Side-chain replacements in a minibinder against a Huntingtin-like protein

The starting design was a 63-residue minibinder directed at a Huntingtin-like protein from Salmoninae, whose sequence here may represent a single domain.

Target: MATMDKLMKAFESLKSFQQQQGPPTAEEMAQKQKKELATTKKDRVAHCLTICENIVAQSLSCGIRTSPEFQKLLGIAMEMFLLCSDDRESDVRMVADECLNKIIKALIDSNLPRLQLELYKEIKKNGASRSLRAALWRFAELAHLIRPQKCRPYLVNLP

Starting binder: SKALINMLFMRNMQTLHRIMRRGKRRIKKAALSDKEALPPETIAEGLKFIAENEEIFDAYFAQ

Modelled complex:
Amino acid sequence: MATMDKLMKAFESLKSFQQQQGPPTAEEMAQKQKKELATTKKDRVAHCLTICENIVAQSLSCGIRTSPEFQKLLGIAMEMFLLCSDDRESDVRMVADECLNKIIKALIDSNLPRLQLELYKEIKKNGASRSLRAALWRFAELAHLIRPQKCRPYLVNLP
Amino acid sequence: SKALINMLFMRNMQTLHRIMRRGKRRIKKAALSDKEALPPETIAEGLKFIAENEEIFDAYFAQ
């Protein structure tokens, strides 16, 4: 219960920061940006980690990870990490990429269709180049990871 | 048919994987790290392949 509230706060904060990247006045940019950049970077990194931790923790329960509610949550989380993989701060991009890798690794056996769908949706947007690259790379990697056990020692521990 | 769509999707995924693997292998041979840094031409080839096969990908995810 408390973790869901913290999770929703993390989603809201990341979404708000990404939407605020619109065109403010130059004066507002200079004053607020310097302070908010230092604070919001740390916050964005922490929010990514919070979301990722919650997804992985929920994935440990078979009843939860197979639920429609979890499928929706997973999709929203994937979309957010792909968005953050194009963040202007490299620390945020790095954490988003790590989170994508962790949730795919945790969920490939149980939630593969949803992982594939979210990556495909990002590819079809044909938007930000870093997000597009992050989605394409992982979409292609899933092809060999869904093969029966024949390549396990060869490929199972990718990033 | 669903079975045909699934088969064509799986074949397309294998082709896409081979495209990306060539780029990854080239970076491993030349690079200090095996990260997901692929050559731009590999990215473009993968995106072109997906666009050329969009109908199969769309049909698969519409089921």

All structures and effects on binding were computed, not measured. Below, residues numbered up to 63 belong to the binder, and those with higher numbers belong to the target.

The binder laid two helices against a helical surface of the target. From the first, Met13, Leu16 and Met20 together covered target Leu136, Phe139, Ala140 and Ala143. Phe9 rested on Gln116 and Met10 on Ile146, while Gln14 and His17 hydrogen-bonded to the target backbone. The second helix ran from Ile43, beside target Arg133, through Leu47 and Ile50 to Phe57 and Phe61, which both met target Tyr120 and Phe139. Glu54 and Asp58 formed salt bridges with target Lys124.

1. E36D and I43D together probably improved binding in the model. Binder Ile43 had leaned on target Arg133 and Leu136. Asp43 kept the leucine contact, formed a salt bridge with Arg133 and hydrogen-bonded to Trp137, suggesting that a carboxylate suited these neighbors. Asp36 made a backbone hydrogen bond to Arg133, which Glu36 had only grazed, and the binder shifted, bringing Met20 and Thr42 against Trp137. Neither replacement could be credited alone, and both entered the baseline, the best design so far and the parent of each new variant.

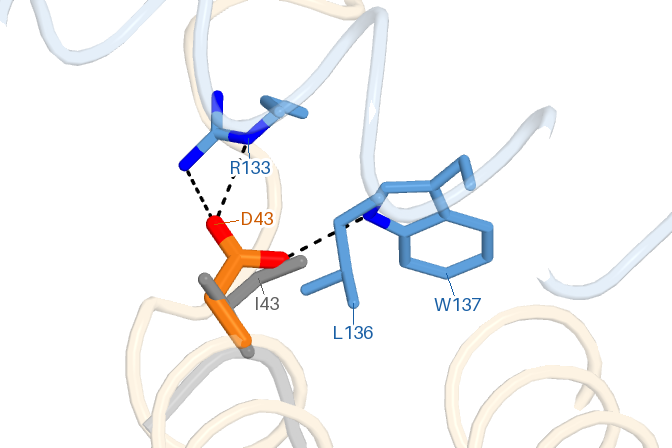
Binder I43D with target Arg133, Leu136 and Trp137, with the old side chain gray, the new one orange and target residues blue. In every panel, a dashed line is a polar contact in that particular model; only those that persist from model to model count as bonds in the text.

2. Versus the baseline, F9H was predicted to bind worse. Phe9, on the first helix, had rested against target Gln116, which histidine scarcely reached. The smaller, more polar ring seemed to cover this surface less well, and phenylalanine stayed.

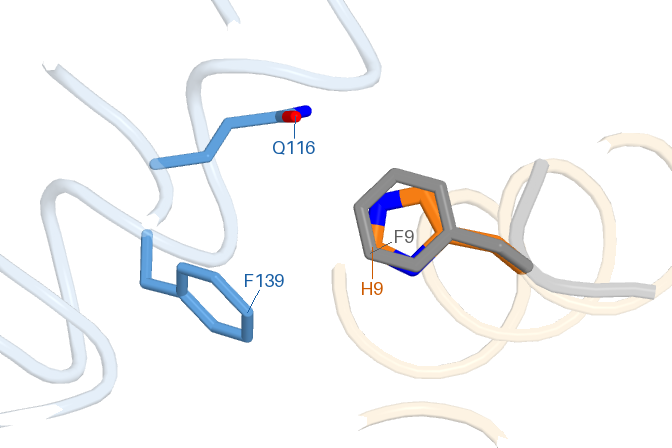
Binder F9H with target Gln116 and Phe139.

3. The computed affinity of the F61Y variant trailed that of the baseline by a wide margin. Near the end of the second helix, tyrosine met the same target residues as phenylalanine: Gln116, Leu117, Tyr120 and Phe139. The contacts therefore did not explain the loss, although burying a hydroxyl without a partner was one possible cost. Phe61 was kept.

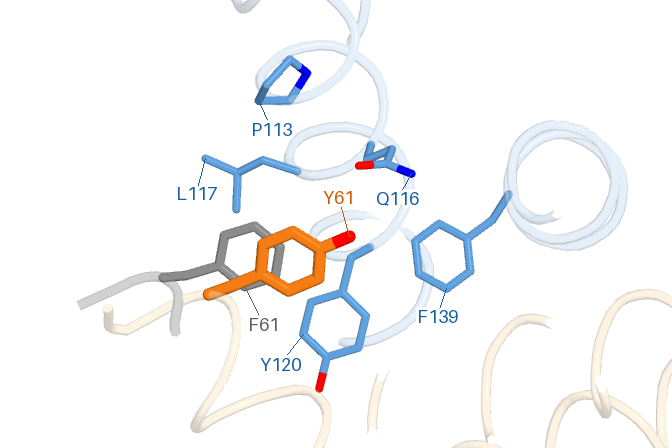
Binder F61Y among target Pro113, Gln116, Leu117, Tyr120 and Phe139.

4. F57V with D58M was expected to impair binding severely. Valine still touched target Tyr120 but no longer reached Phe139, and binder Phe61 also lost Phe139. Met58 lay against Tyr120, giving up aspartate's hydrogen bond to that ring's hydroxyl and its salt bridge to Lys124. New contacts from binder Phe9 and Tyr60 apparently could not offset the combined loss of aromatic packing and polar pairing, and the variant was dropped.

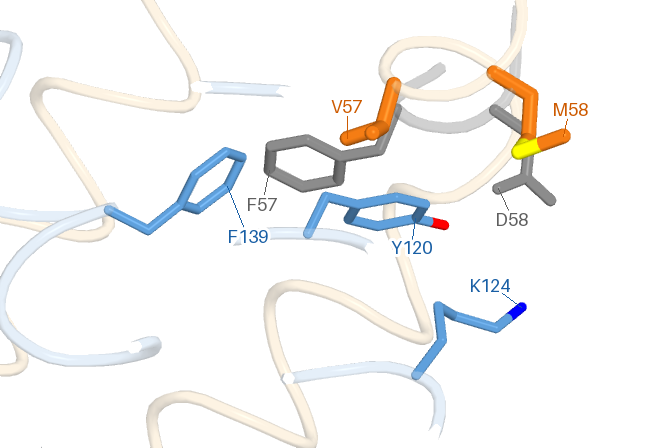
Binder F57V and D58M with target Tyr120, Lys124 and Phe139.

5. Compared with the baseline, M13F with M20K was predicted to bind far worse. Binder Met13 had covered target Phe139 and Ala143, and Met20 had covered Leu136, Trp137 and Ala140. The variant could not be placed reliably, so its contacts were unknown. A rigid ring at one site or a charge at the other may have disrupted this nonpolar face. Both methionines stayed.

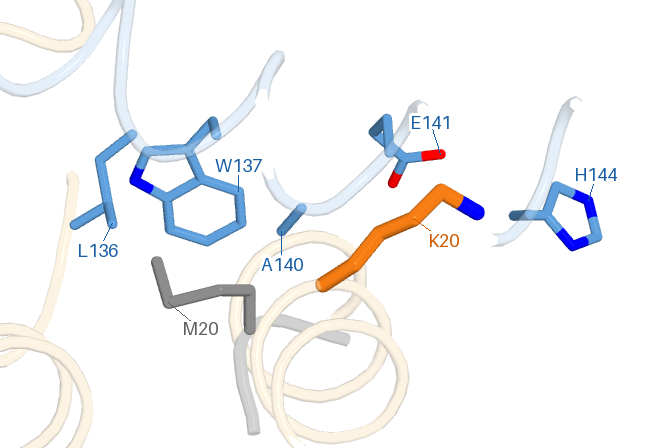
Binder M20K, laid onto the earlier design's pose, with target Leu136, Trp137, Ala140, Glu141 and His144.

6. The modelled affinity with R11A and K35N roughly equalled that of the baseline. Neither arginine nor alanine at binder position 11 engaged the target consistently, and Asn35 gave up only lysine's faint touch on target Arg133. These side chains seemed to contribute little, and the baseline was unchanged.

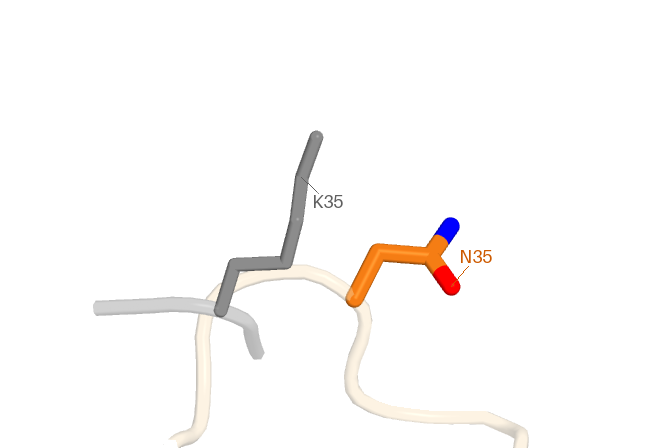
Binder K35N, with no target residue near enough to be drawn.

7. Q14W with E54I made no appreciable difference to predicted binding. In the baseline, Gln14 only brushed target Ala143, whereas tryptophan lay against both Ala143 and His144. Ile54 exchanged glutamate's salt bridge to Lys124 for contact with Tyr120. A gain may have cancelled a loss, or both effects may have been small. Neither replacement was carried forward.

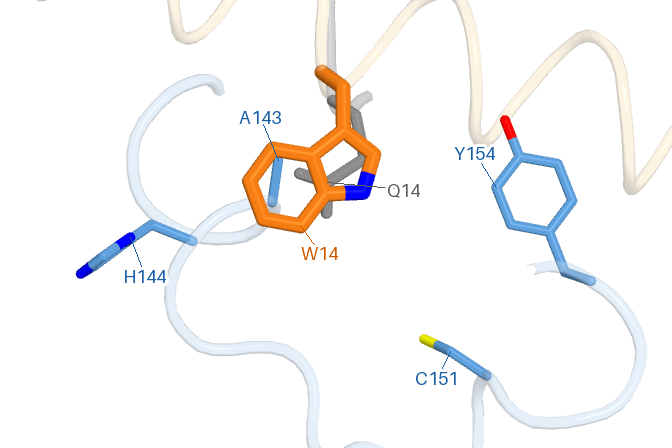
Binder Q14W with target Ala143, His144, Cys151 and Tyr154.

8. Versus the baseline, H17G was computed to bind about equally well. Removing this side chain from the first helix cost the contact with target His144 and left only glancing approaches to Ala140 and Ala143. A visible contact, it appeared, need not be an important one. With nothing gained, His17 remained.

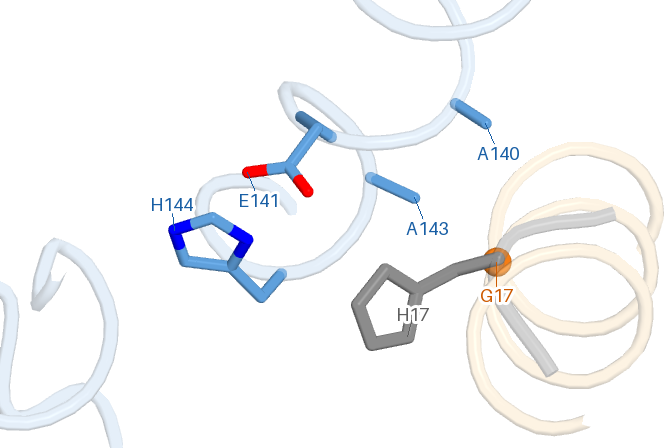
Binder H17G with target Ala140, Glu141, Ala143 and His144.

9. The predicted affinity conferred by F9L and I50V fell below that of the baseline. Leu9 lost phenylalanine's hold on target Gln116. On the second helix, the shorter Val50 kept Ile123 but met Tyr120 in place of Phe139. The binder shifted, gaining backbone hydrogen bonds from Lys35 and Pro39 to target Arg133. Either reduction in size could have loosened the fit, and the pair was set aside.

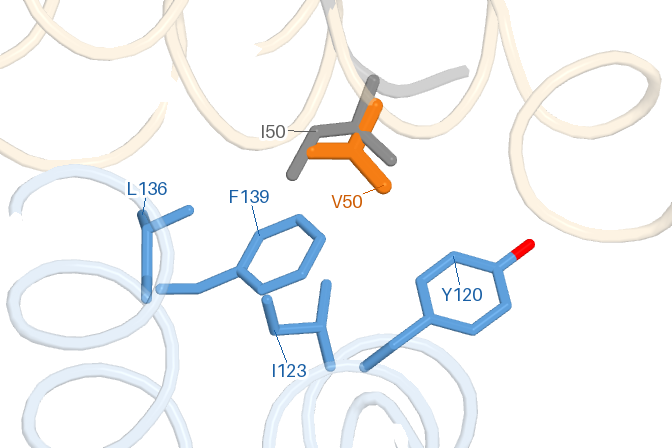
Binder I50V with target Tyr120, Ile123, Leu136 and Phe139.

10. L4I probably made no difference to binding in the model. Near the start of the first helix, neither isomer had a lasting contact with the target. Binder His17 came away from target His144, again suggesting that this contact mattered little. Leu4 was retained.

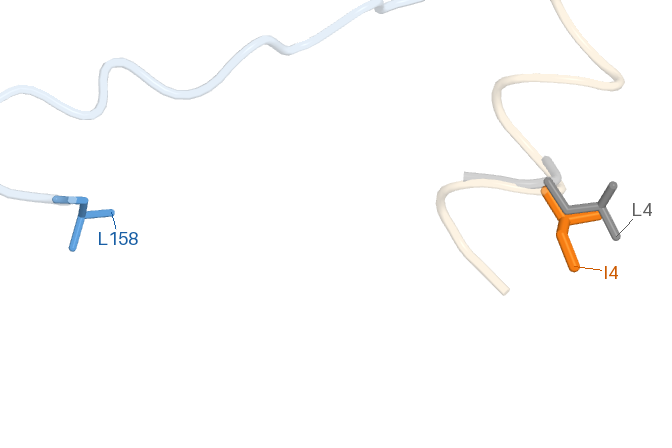
Binder L4I with target Leu158.

11. Against the baseline, K24S with P40D was predicted to bind better. Serine gave up lysine's contact with target Trp137, while Asp40 formed a salt bridge to Arg133 where proline had offered no stable contact. The binder shifted, bringing Ala30, Ala31 and Leu32 to target Arg130, Arg93 and Met94, and parting Thr42 from Trp137 and Asp43 from Leu136. More negative charge near Arg133 plausibly helped, but the replacements were not tested separately. Both joined the baseline.

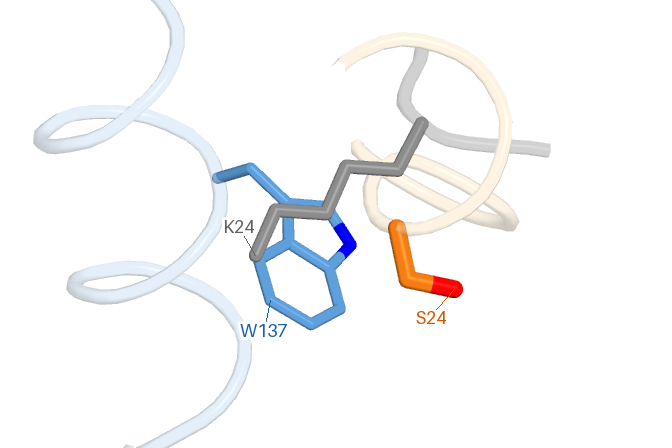
Binder K24S with target Trp137, the old binder laid onto the new pose.

12. The computed affinity conferred by P39T exceeded that of the updated baseline. Proline had only skimmed target Arg133, whereas threonine settled against it. Binder Thr42 regained Trp137, and the recent contacts of Ala30, Ala31 and Leu32 disappeared, so they seemed dispensable. Removing proline's backbone constraint may have let this part of the second helix seat more closely. Thr39 was carried forward.

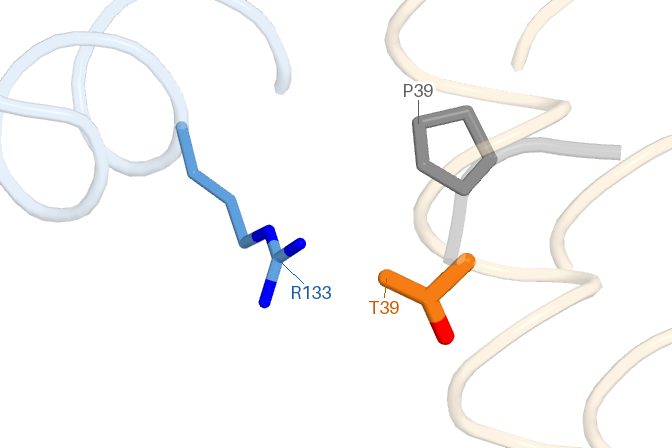
Binder P39T with target Arg133, the old binder laid onto the new pose.

13. M13D was expected to impair binding greatly. Methionine had lain on target Phe139 and Ala143, but aspartate met Pro148, with the binder in a different pose. Stripping water from a carboxylate is costly, and this nonpolar patch presumably offered no compensation. Met13 stayed.

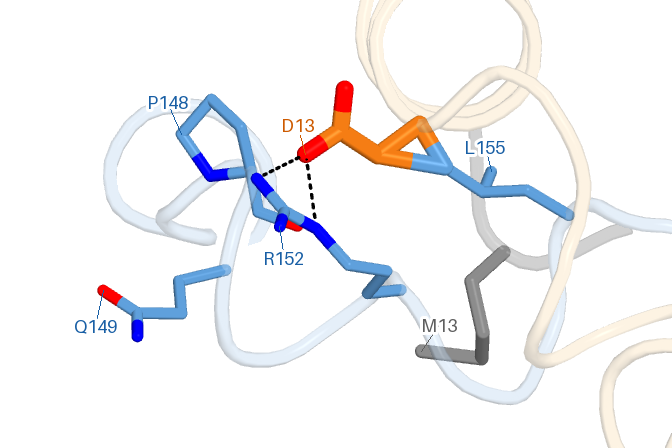
Binder M13D with target Pro148, Gln149, Arg152 and Leu155, the old binder laid onto the new pose.

14. Relative to the baseline, F9W with L16I bound far worse in the model. The larger Trp9 kept target Gln116 and added Ile146, while Ile16 kept Ala140 but lost Phe139. The binder shifted, making new contacts through His17, Ile27 and Ala30 but separating Thr39 and Asp40 from target Arg133. Extra bulk or altered branching on the first helix may thus have disturbed distant interactions. Neither replacement was kept.

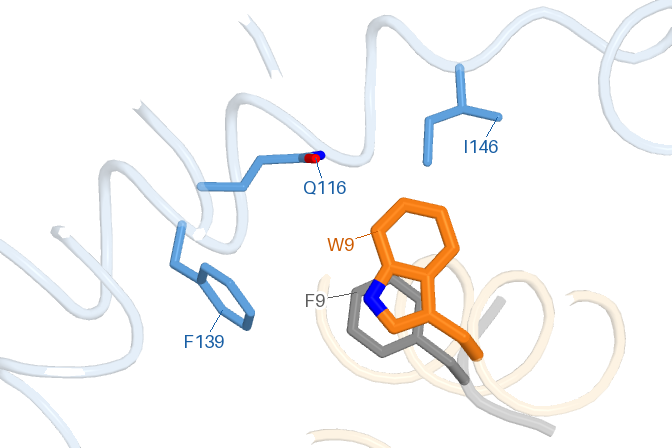
Binder F9W with target Gln116, Phe139 and Ile146.

15. The predicted affinity with L47I about matched that of the baseline. Leucine, on the second helix, had spanned target Leu132 and Leu136, while isoleucine reached only Leu132. A similar hydrophobic side chain seemed adequate, perhaps because other binder residues also covered Leu136. The baseline kept Leu47.

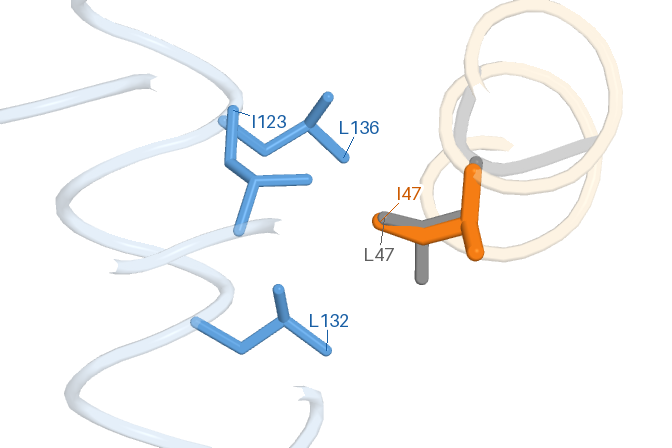
Binder L47I with target Ile123, Leu132 and Leu136.

16. M13P with L47V sharply impaired predicted binding. Pro13 left target Phe139 and Ala143 and only grazed Pro148 and Arg152. Val47 kept Leu132 but exchanged Leu136 for Asn126. As the binder moved, Phe9 and Leu16 lost their usual partners, and Leu16 met target Cys151 instead. Proline lacks the backbone hydrogen that a helix uses for bonding, making it the likelier cause, though valine's share was unresolved. Both were discarded.

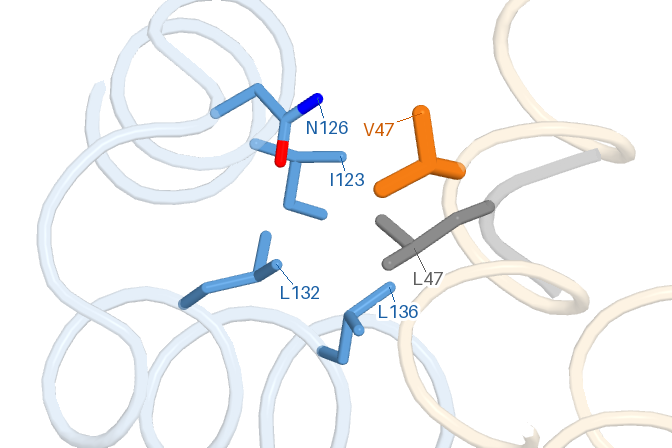
Binder L47V with target Ile123, Asn126, Leu132 and Leu136.

17. Versus the baseline, D43Q was predicted to bind worse. Like aspartate in this baseline, glutamine touched target Leu136. It also lay against Arg133 and hydrogen-bonded to it, but the salt bridge and the hydrogen bond to Trp137 were gone, and the pose shifted. This single replacement suggested that a short, charged side chain suited the site better than a longer neutral amide. Asp43 stayed.

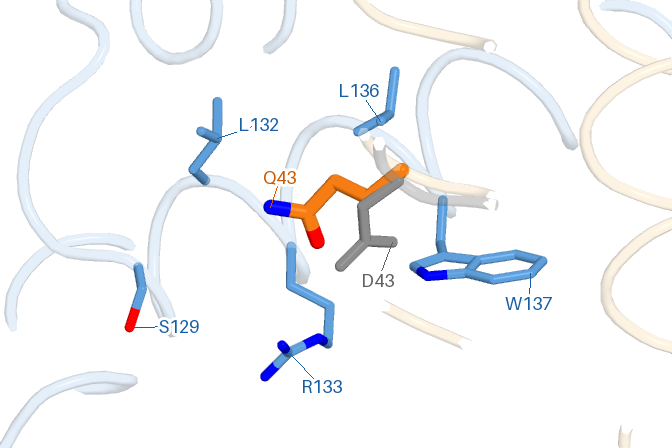
Binder D43Q with target Ser129, Leu132, Arg133, Leu136 and Trp137.

18. The modelled affinity conferred by Q14R was about level with that of the baseline. Arginine, like glutamine, made only marginal contact with target Ala143, so the added charge apparently found little to attract or repel. Gln14 was retained.

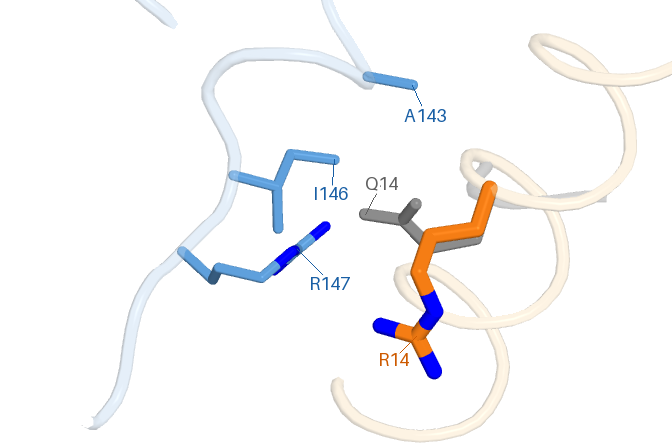
Binder Q14R with target Ala143, Ile146 and Arg147.

19. G46Y with F61W was expected to weaken binding greatly. Gly46 had hardly reached target Leu136, whereas tyrosine covered Leu136, Phe139 and Ala140 and hydrogen-bonded to the Ala140 backbone. Trp61 kept phenylalanine's partners and added a hydrogen bond to the Pro113 backbone. The shifted binder gained contacts elsewhere too, but Phe9 lost target Gln116, Leu16 lost Ala140 and Met20 lost Leu136. One or both larger rings may have displaced the first helix, and neither was adopted.

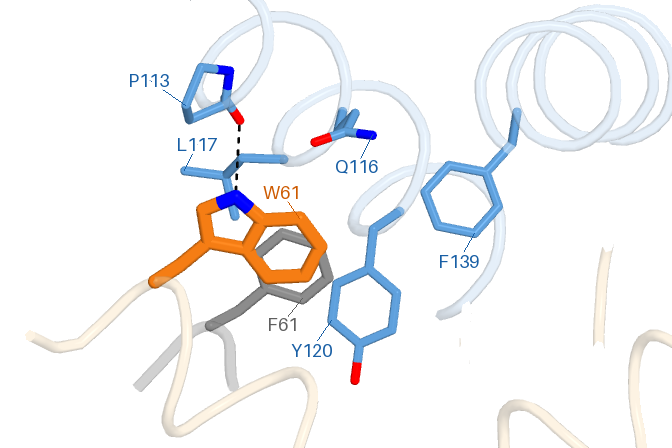
Binder F61W with target Pro113, Gln116, Leu117, Tyr120 and Phe139.

The best design overall was variant 12, which carried K24S, E36D, P39T, D40 from the P40D replacement, and I43D. It was predicted to bind far better than the starting design, and its interface was modelled with confidence.

Final binder: SKALINMLFMRNMQTLHRIMRRGSRRIKKAALSDKDALTDETDAEGLKFIAENEEIFDAYFAQ

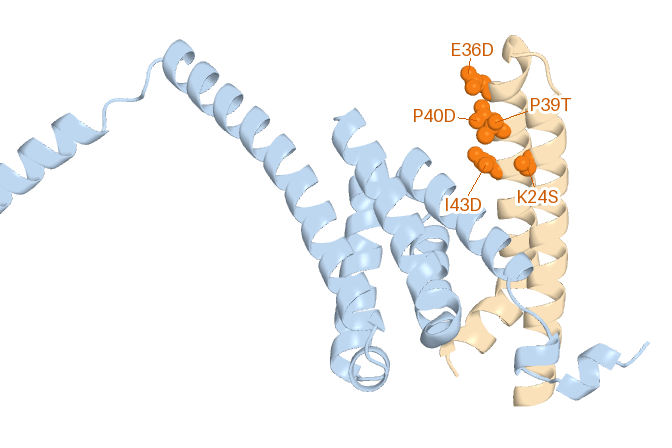
The whole final complex, with the target pale blue, the binder pale orange and side chains that differ from the start as orange spheres.

For this target, the predictions favored a closely fitted hydrophobic face flanked by acidic residues. Binder Met13, Leu16, Ile50, Phe57 and Phe61 surrounded target Phe139, with Met20 and Leu47 covering Leu136 and Phe9 resting on Gln116. Single replacements supported phenylalanine at positions 9 and 61 and methionine at 13, while position 47 accepted leucine or isoleucine. Evidence for the other hydrophobic positions came from paired replacements and was less direct.

Every predicted gain involved the binder segment facing target Arg133. There the models favored aspartate at 43, which also reached Trp137, threonine at 39 and, within paired replacements, aspartates at 36 and 40. On the other flank, Asp58 linked target Tyr120 and Lys124 and seemed worth preserving, though it was never tested alone. Positions 4, 11, 14, 17, 35 and 54 appeared tolerant of the replacements tried.

The predictions disfavored a negative charge at 13, a neutral amide at 43 and even an added hydroxyl at 61. They also went against variants that put proline in the first helix or shrank or enlarged side chains on the hydrophobic face, even when new contacts appeared.